# Editing a minibinder against the epimerase UlaE

A tryptophan on one helix of the target, L-ribulose-5-phosphate 3-epimerase UlaE from bacterium 1XD42-8, met side chains from three strands of an 86-residue minibinder. Every structure and binding effect described here was predicted by computation, not measured.

Target sequence: MNTVEKAKEIVMHIHSPYLQIYPDIGNITNAAVAEGKDVLLDLNSGFGSLVAMHLKETKPGQFRDMMYGEGHVNFSEAIKTAWTMGVRRFVTEFWYQENDDWKDDVLFSRIFISRLLNKEQKNHA

Starting binder: MKEEYREPDINAWLLEDGSMLGLHFPKKKDPKDPPYIYVFVDKNNKMTVLDGGKVSKEELEEIYKKLSDEEYEELQKAIAEGLKEQ

Predicted structure:
Amino acid sequence: MNTVEKAKEIVMHIHSPYLQIYPDIGNITNAAVAEGKDVLLDLNSGFGSLVAMHLKETKPGQFRDMMYGEGHVNFSEAIKTAWTMGVRRFVTEFWYQENDDWKDDVLFSRIFISRLLNKEQKNHA
Amino acid sequence: MKEEYREPDINAWLLEDGSMLGLHFPKKKDPKDPPYIYVFVDKNNKMTVLDGGKVSKEELEEIYKKLSDEEYEELQKAIAEGLKEQ
């Protein structure tokens, strides 16, 4: 499921009273780019139903095996948009580069994402 | 379920206090290797690494105190999924 709009349609078709969408921003970005659509508009279409967000870096047609900053996801705008809609749970997902020390990757990922989250927390305080 | 899906090497939950709890499944299959690893990074970027197969009740309780109910459920699902791929 690569778009928020499609996920929302499936949930409504099941007639669930609890509409809960847990998007992955990398998958959403890849789908939007492939369809020539706006990532942030897709995120906003889920307003009221987004419960959390997975944070994965991607490139066109590639969904894994890269680190934050190496691809095309605009994490700053994605986090800002999700935060404005009330999302407060964020989960990072990444894979080691074969020659990397995984501990360094963990530390880098925390710093990278936490700076963006702290900015939104400060802006919405 | 024949998709060429690969579990992330690390899933990490960003906690309210600025810390991060990570779950890491080592790629090596040596019997002495941990079945999985908890990686905790505090807000000052200090890392603690715990063997998931040897972690004490006290250490588990400290980990679980930091999680919301939703994060706890996600952590348990991620552990179960990662163990299936071993």
């Amino acid at each position: 499921m690569n778009t928020v709009e499609k996920a929302k349609e499936i949930v409504m078709h099941i007639h669930s009273p609890y509409l809960q969408i847990y998007p992955d921003i990398g998958n959403i970005t890849n789908a939007a780019v492939a369809e020539g659509k706006d990532v942030l508009l897709d995120l906003n279409s889920g307003f009221g139903s987004l419960v959390a967000m997975h944070l994965k870096e991607t490139k066109p047609g590639q969904f894994r095996d890269m680190m934050y900053g190496e691809g095309h996801v605009n994490f700053s705008e994605a986090i800002k948009t999700a935060w404005t809609m009330g999302v407060r749970r964020f989960v990072t997902e990444f894979w080691y580069q074969e020659n990397d020390d995984w501990k360094d990757d963990v530390l880098f990922s925390r710093i990278f994402i936490s700076r963006l989250l702290n900015k939104e927390q400060k802006n919405h305080a | 379920m024949k998709e060429e899906y690969r579990e992330p090497d690390i899933n990490a939950w960003l906690l309210e206090d600025g810390s991060m709890l990570g779950l890491h499944f080592p790629k090596k299959k040596d019997p002495k290797d941990p079945p999985y690893i908890y990686v905790f990074v505090d807000k000052n970027n200090k890392m603690t690494v715990l063997d998931g197969g040897k972690v004490s009740k006290e250490e588990l309780e400290e980990i679980y105190k930091k999680l919301s109910d939703e994060e706890y459920e996600e952590l348990q699902k991620a552990i179960a999924e990662g163990l299936k791929e071993q």

That tryptophan, W102, touched binder I10, V39 and V49. The binder's first strand paired with target strand F90–F94, while its sheet covered the target helix carrying V106, L107 and R110. Each variant was made from and compared with the baseline, the best design so far, initially the starting binder.

## I10L+E70K

Binder I10 paired its backbone with target F94 and packed against F94, Y96 and W102, while E70, on the binder's second helix, touched target R89. The variant was a poorer predicted binder. L10 traded target W102 for V106, and K70 lay against target Y22. Altered packing or a positive charge near R89 could have been responsible.

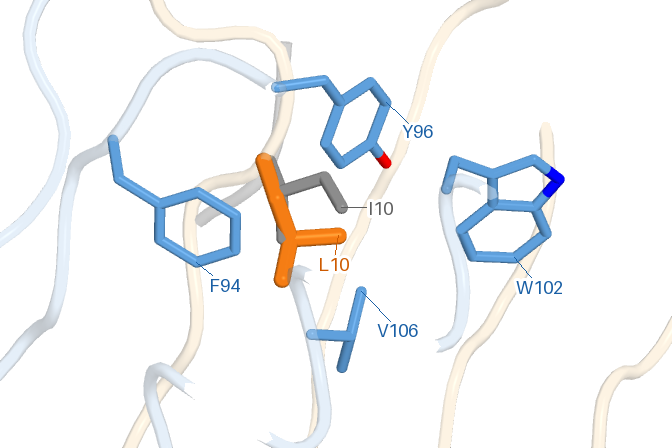
I10L, with the old side chain gray, the new one orange, and target F94, Y96, W102 and V106 blue. The close-ups each come from a single predicted structure, whose polar contacts are dashed; the description keeps to bonds found in a majority of the models.

## H24R

On the binder's second strand, H24 hydrogen-bonded to target Y96 and packed against it. Arginine left the predicted stability of the complex about the same and was not kept. R24 rested on target W102 instead, perhaps an even exchange of aromatic partners.

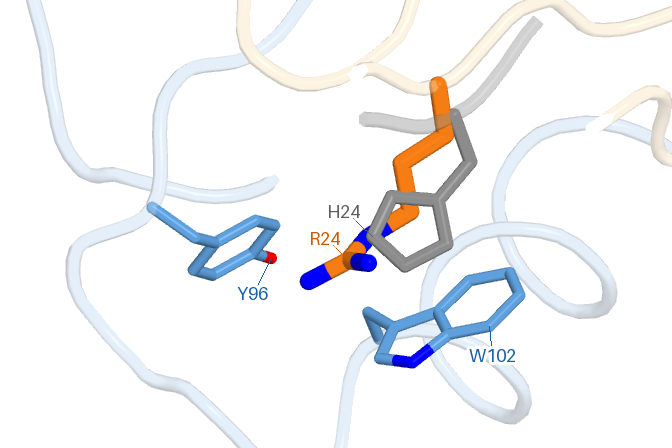
H24R beside target Y96 and W102.

## A12G+H24R

Binder A12, in the first strand, made backbone hydrogen bonds with target T92, and H24 contacted target Y96. Together the edits were predicted to stabilize the complex, and this variant became the baseline. G12 kept the bonds, R24 met target W102, and the backbone of binder D42 bonded to target R110. Since H24R alone had been neutral, glycine probably made the difference, possibly by letting the strands settle closer.

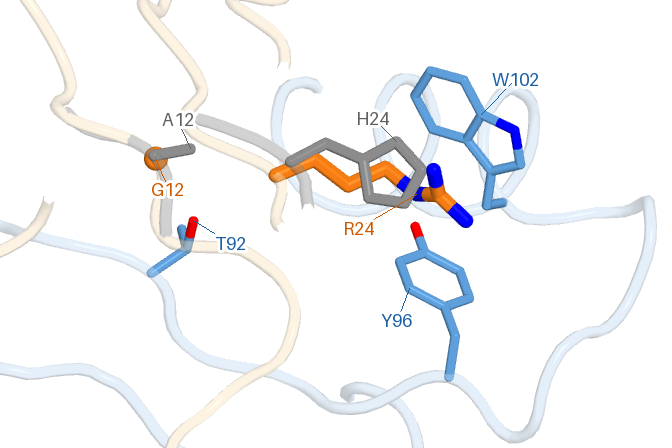
A12G+H24R with target T92, Y96 and W102.

## L14P+N45D

Binder L14 paired with the backbone of target F90 and packed against F90, I113 and L117. N45, on the binder's fourth strand, touched target L107 and I111 and hydrogen-bonded to R110. The result was a much poorer predicted binder. D45 formed a salt bridge with R110, but P14 lost the F90 bond. Proline lacks an amide hydrogen, so broken strand pairing was a plausible cause, though neither edit was isolated.

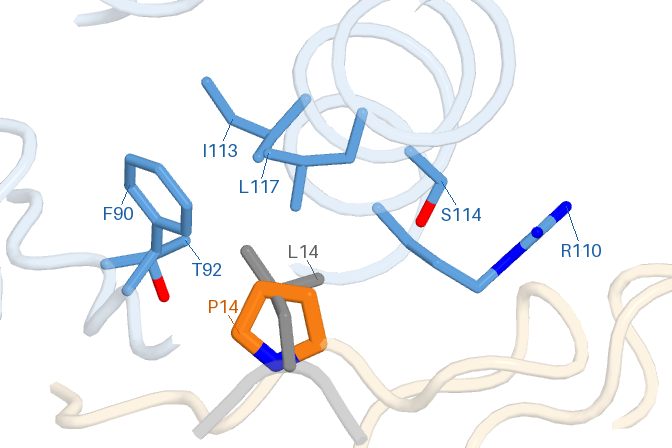
L14P among target F90, T92, I113 and L117.

## E71D

E71, on the binder's second helix, only grazed target R89. Shortening it gave neither a better nor a poorer predicted binder, and the baseline stood. D71 formed a salt bridge with R89, and binder R24 gained a hydrogen bond to target Y96. Competition from water may have offset these polar gains.

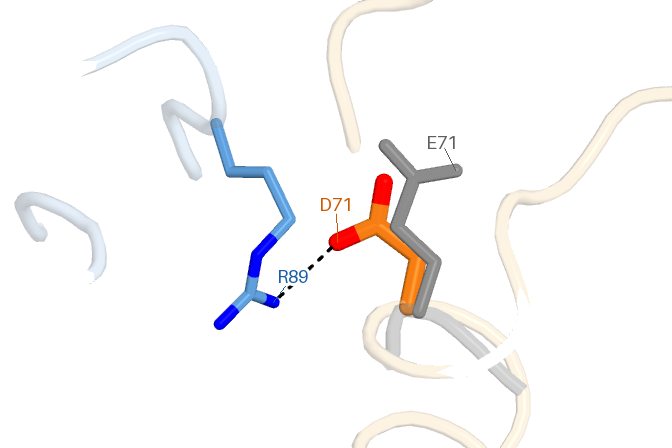
E71D next to target R89.

## W13Y

In the first strand, binder W13 lay against target V91. Tyrosine there was predicted to destabilize the complex. Y13 still touched V91, but binder M20 lost target V106 and binder E74 lost its salt bridge to target R89. The larger ring may have helped to seat the whole binder.

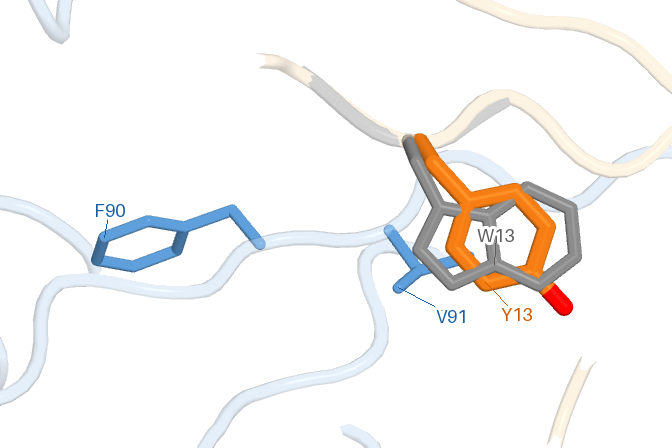
W13Y with target F90 and V91.

## E4D

The backbone of binder E4, in the N-terminal loop, hydrogen-bonded to target R64. Predicted binding hardly moved with aspartate, which was not carried forward. D4 packed against R64 without that bond, suggesting that the exact contact mattered little.

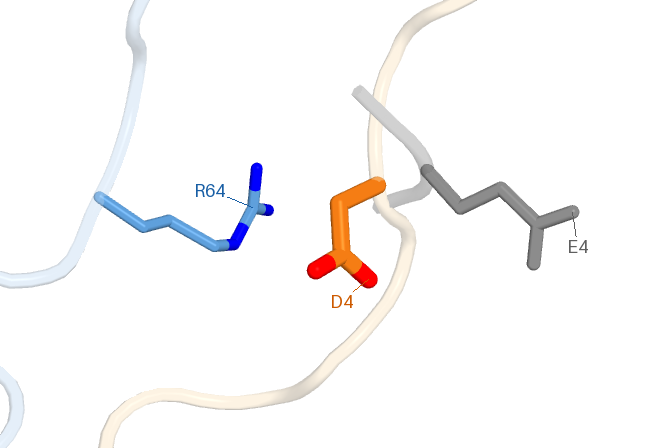
E4D beside target R64.

## R24H

This edit restored histidine where binder R24 rested on target W102. The complex was predicted to be about as stable, so the baseline retained arginine. H24 touched both target Y96 and W102, and binder D42 lost its bond to target R110. This supported G12 as the source of the earlier gain.

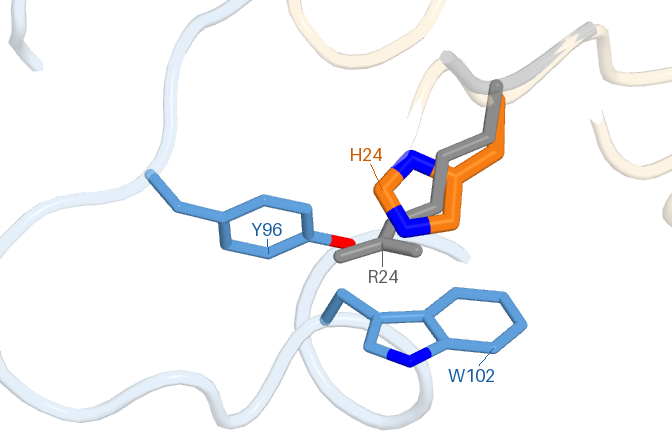
R24H with target Y96 and W102.

## N45K

Binder N45 sat against target L107 and I111 and hydrogen-bonded to R110. Lysine made a far poorer predicted binder. The variant could not be placed reliably on the target, leaving its contacts unknown. A long, positive side chain probably fitted badly beside R110.

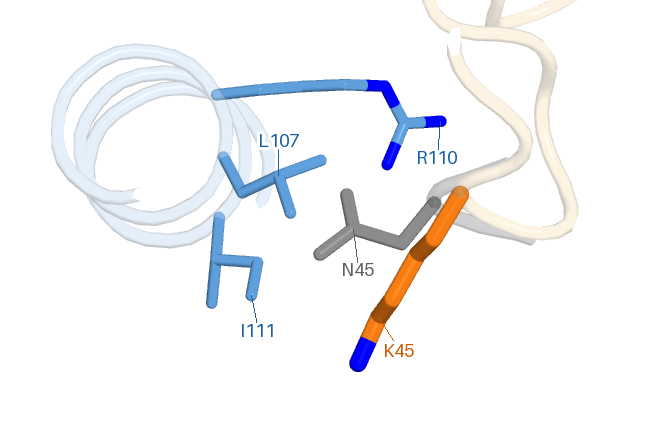
N45K near target L107, R110 and I111.

## D9S

Just before the first strand, binder D9 hydrogen-bonded to the backbones of target F94 and Y96 and touched W95. Serine produced a better predicted binder and joined A12G+H24R in the baseline. S9 hydrogen-bonded to target E93 and packed against E93 and W95. A small, neutral hydroxyl likely suited this acidic neighbor better than another negative charge.

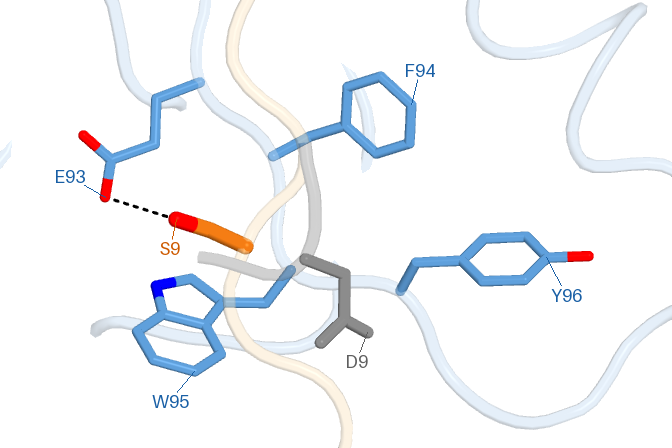
D9S with target E93, F94, W95 and Y96.

## R6Y+L14P

Binder R6 formed a salt bridge with target D65, close to the like-charged R64. Binder L14 bonded to target F90 and packed against T92, I113 and L117. The pair of edits was predicted to destabilize the complex severely. No dependable arrangement emerged. Proline was again a suspect, although removing the salt bridge may have contributed.

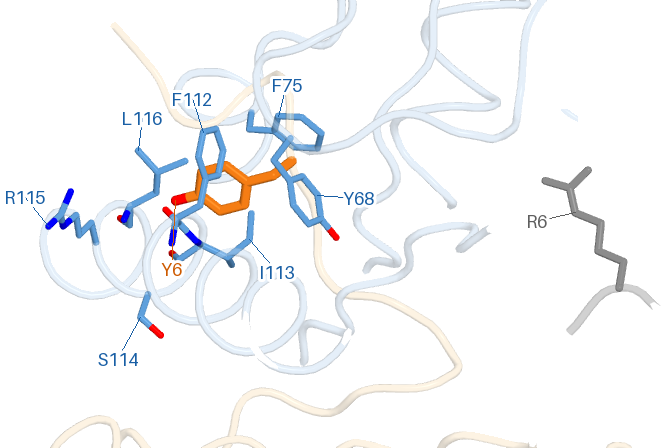
R6Y, with the variant laid onto the earlier design's pose, shown with target Y68, F75 and F112–L116.

## I37A+D42F

On the binder's third strand, I37 packed against target W102, and D42 lightly brushed target R110. This variant was a much poorer predicted binder. Its position on the target was uncertain. Alanine may have left W102 poorly covered, or phenylalanine may have disturbed the sheet near R110.

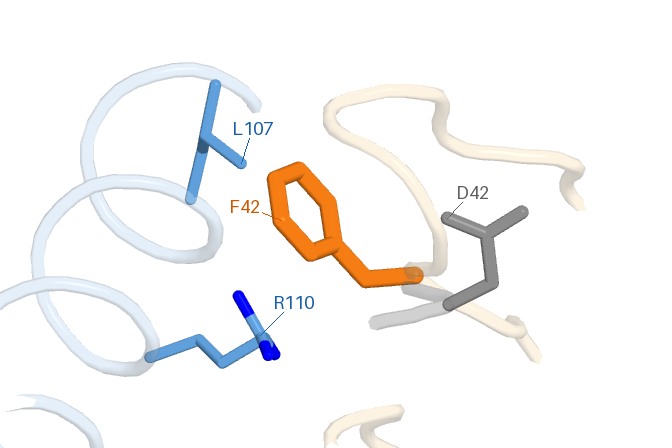
D42F, with the variant laid onto the earlier design's pose, near target L107 and R110.

## L14I+V39I

Binder L14 paired with target F90 and touched T92, I113 and L117, while binder V39 contacted target W102. Two isoleucines left predicted stability essentially unchanged and were not adopted. I14 kept the backbone bond but lost I113, and I39 added target V106. Both positions seemed to tolerate a similar hydrophobic residue, unless opposing effects cancelled.

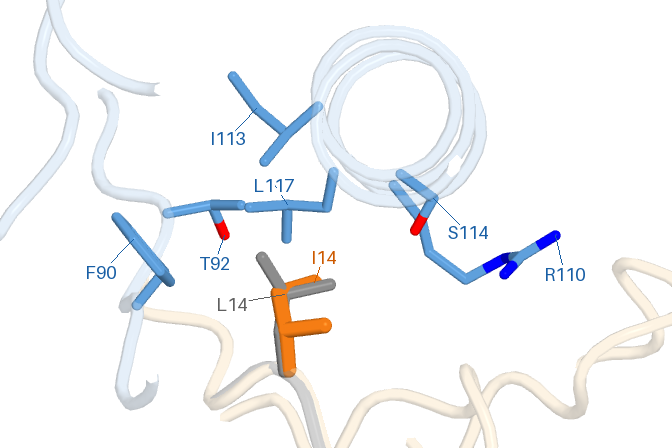
L14I among target F90, T92, I113 and L117.

## I10K

Binder I10 paired with the backbone of target F94 and lay against the rings of F94 and Y96. A large destabilization of the complex was predicted for lysine. No trustworthy binding geometry was found, probably because a charge was costly to bury among aromatic side chains.

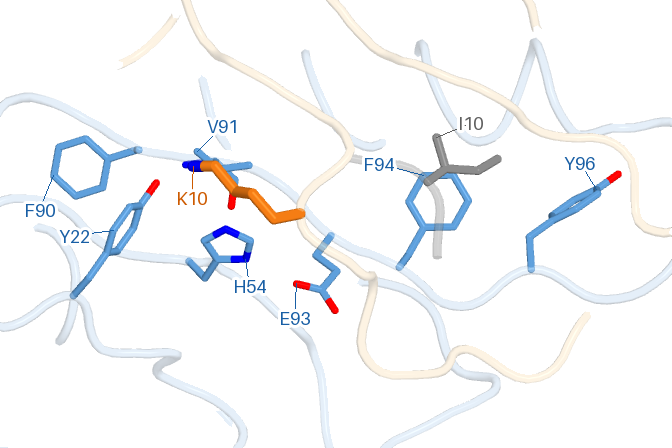
I10K, with the variant laid onto the earlier design's pose, shown with target Y22, H54, E93, F94 and Y96.

## K43R

From a binder loop, K43 made only marginal contact with target R110. Arginine gave a comparable predicted binder, so lysine stayed. R43 hydrogen-bonded to R110 through its backbone, which suggested little role for the side chain.

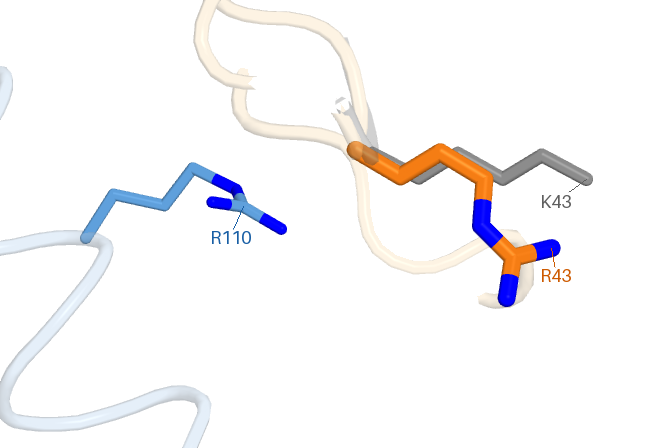
K43R beside target R110.

## P8E

Binder P8, in the N-terminal loop, scarcely reached target W95. Glutamate was predicted to destabilize the complex. E8 gained a backbone bond with target Y96, and binder E7 a salt bridge with target R64. However, binder R6 lost its salt bridge to target D65, and S9 its packing on target E93. Proline may have held the loop in a more useful shape.

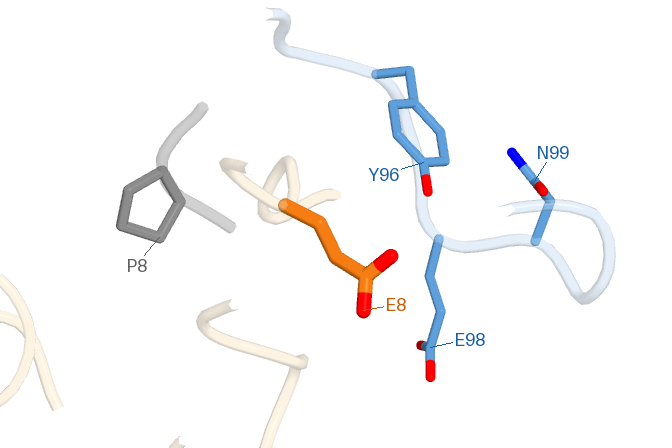
P8E, with the old binder laid onto the new pose, near target Y96, E98 and N99.

## R6W+L14Q

Binder R6 paired with target D65 near R64, and binder L14 bonded to target F90 while touching T92, I113 and L117. Replacing both yielded a far poorer predicted binder. The complex could not be modelled with confidence. A polar glutamine on the hydrophobic patch, the lost salt bridge or the bulky tryptophan could each have contributed.

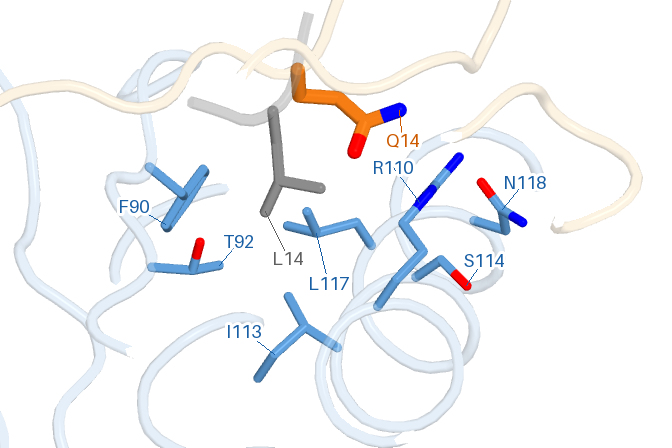
L14Q with target F90, T92, I113 and L117.

## D9S+A12G+H24R

The best design overall carried D9S+A12G+H24R. It was a far better predicted binder than the start, and its interface was modelled with confidence.

Final binder: MKEEYREPSINGWLLEDGSMLGLRFPKKKDPKDPPYIYVFVDKNNKMTVLDGGKVSKEELEEIYKKLSDEEYEELQKAIAEGLKEQ

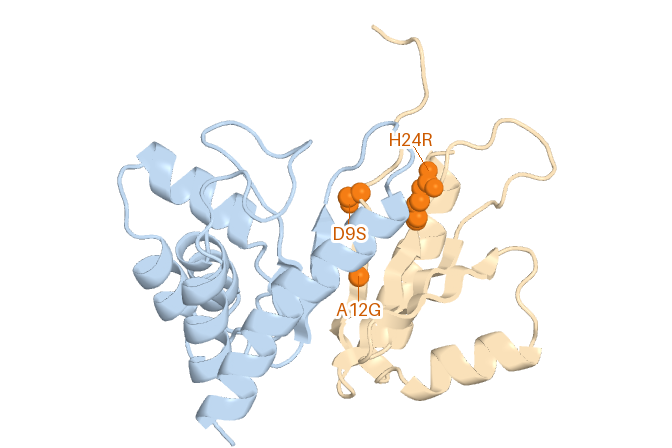
The final complex, with the target pale blue, the binder pale orange and the side chains that differ from the start as orange spheres.

## What the predictions favored

The predictions favored a binder that extended the target's sheet, with binder positions 10, 12 and 14 pairing with target F94, T92 and F90. Isoleucine suited position 10, glycine 12, tryptophan 13 and an aliphatic side chain 14. In the preceding loop, proline was preferred to glutamate at 8, and serine to aspartate at 9, beside target E93.

Binder M20, I37, V39, V41, M47 and V49 formed a hydrophobic cover over the target helix from W102 to R110, with neutral binder N45 bonding to R110. Position 24 accepted histidine or arginine, and conservative edits at 4, 43 and 71 made little predicted difference, even when they added polar contacts.

The clearest things to avoid were lysines at binder positions 10 and 45. Proline or glutamine at 14 and the I37A+D42F pair also looked unfavorable, though that evidence came only from combined edits.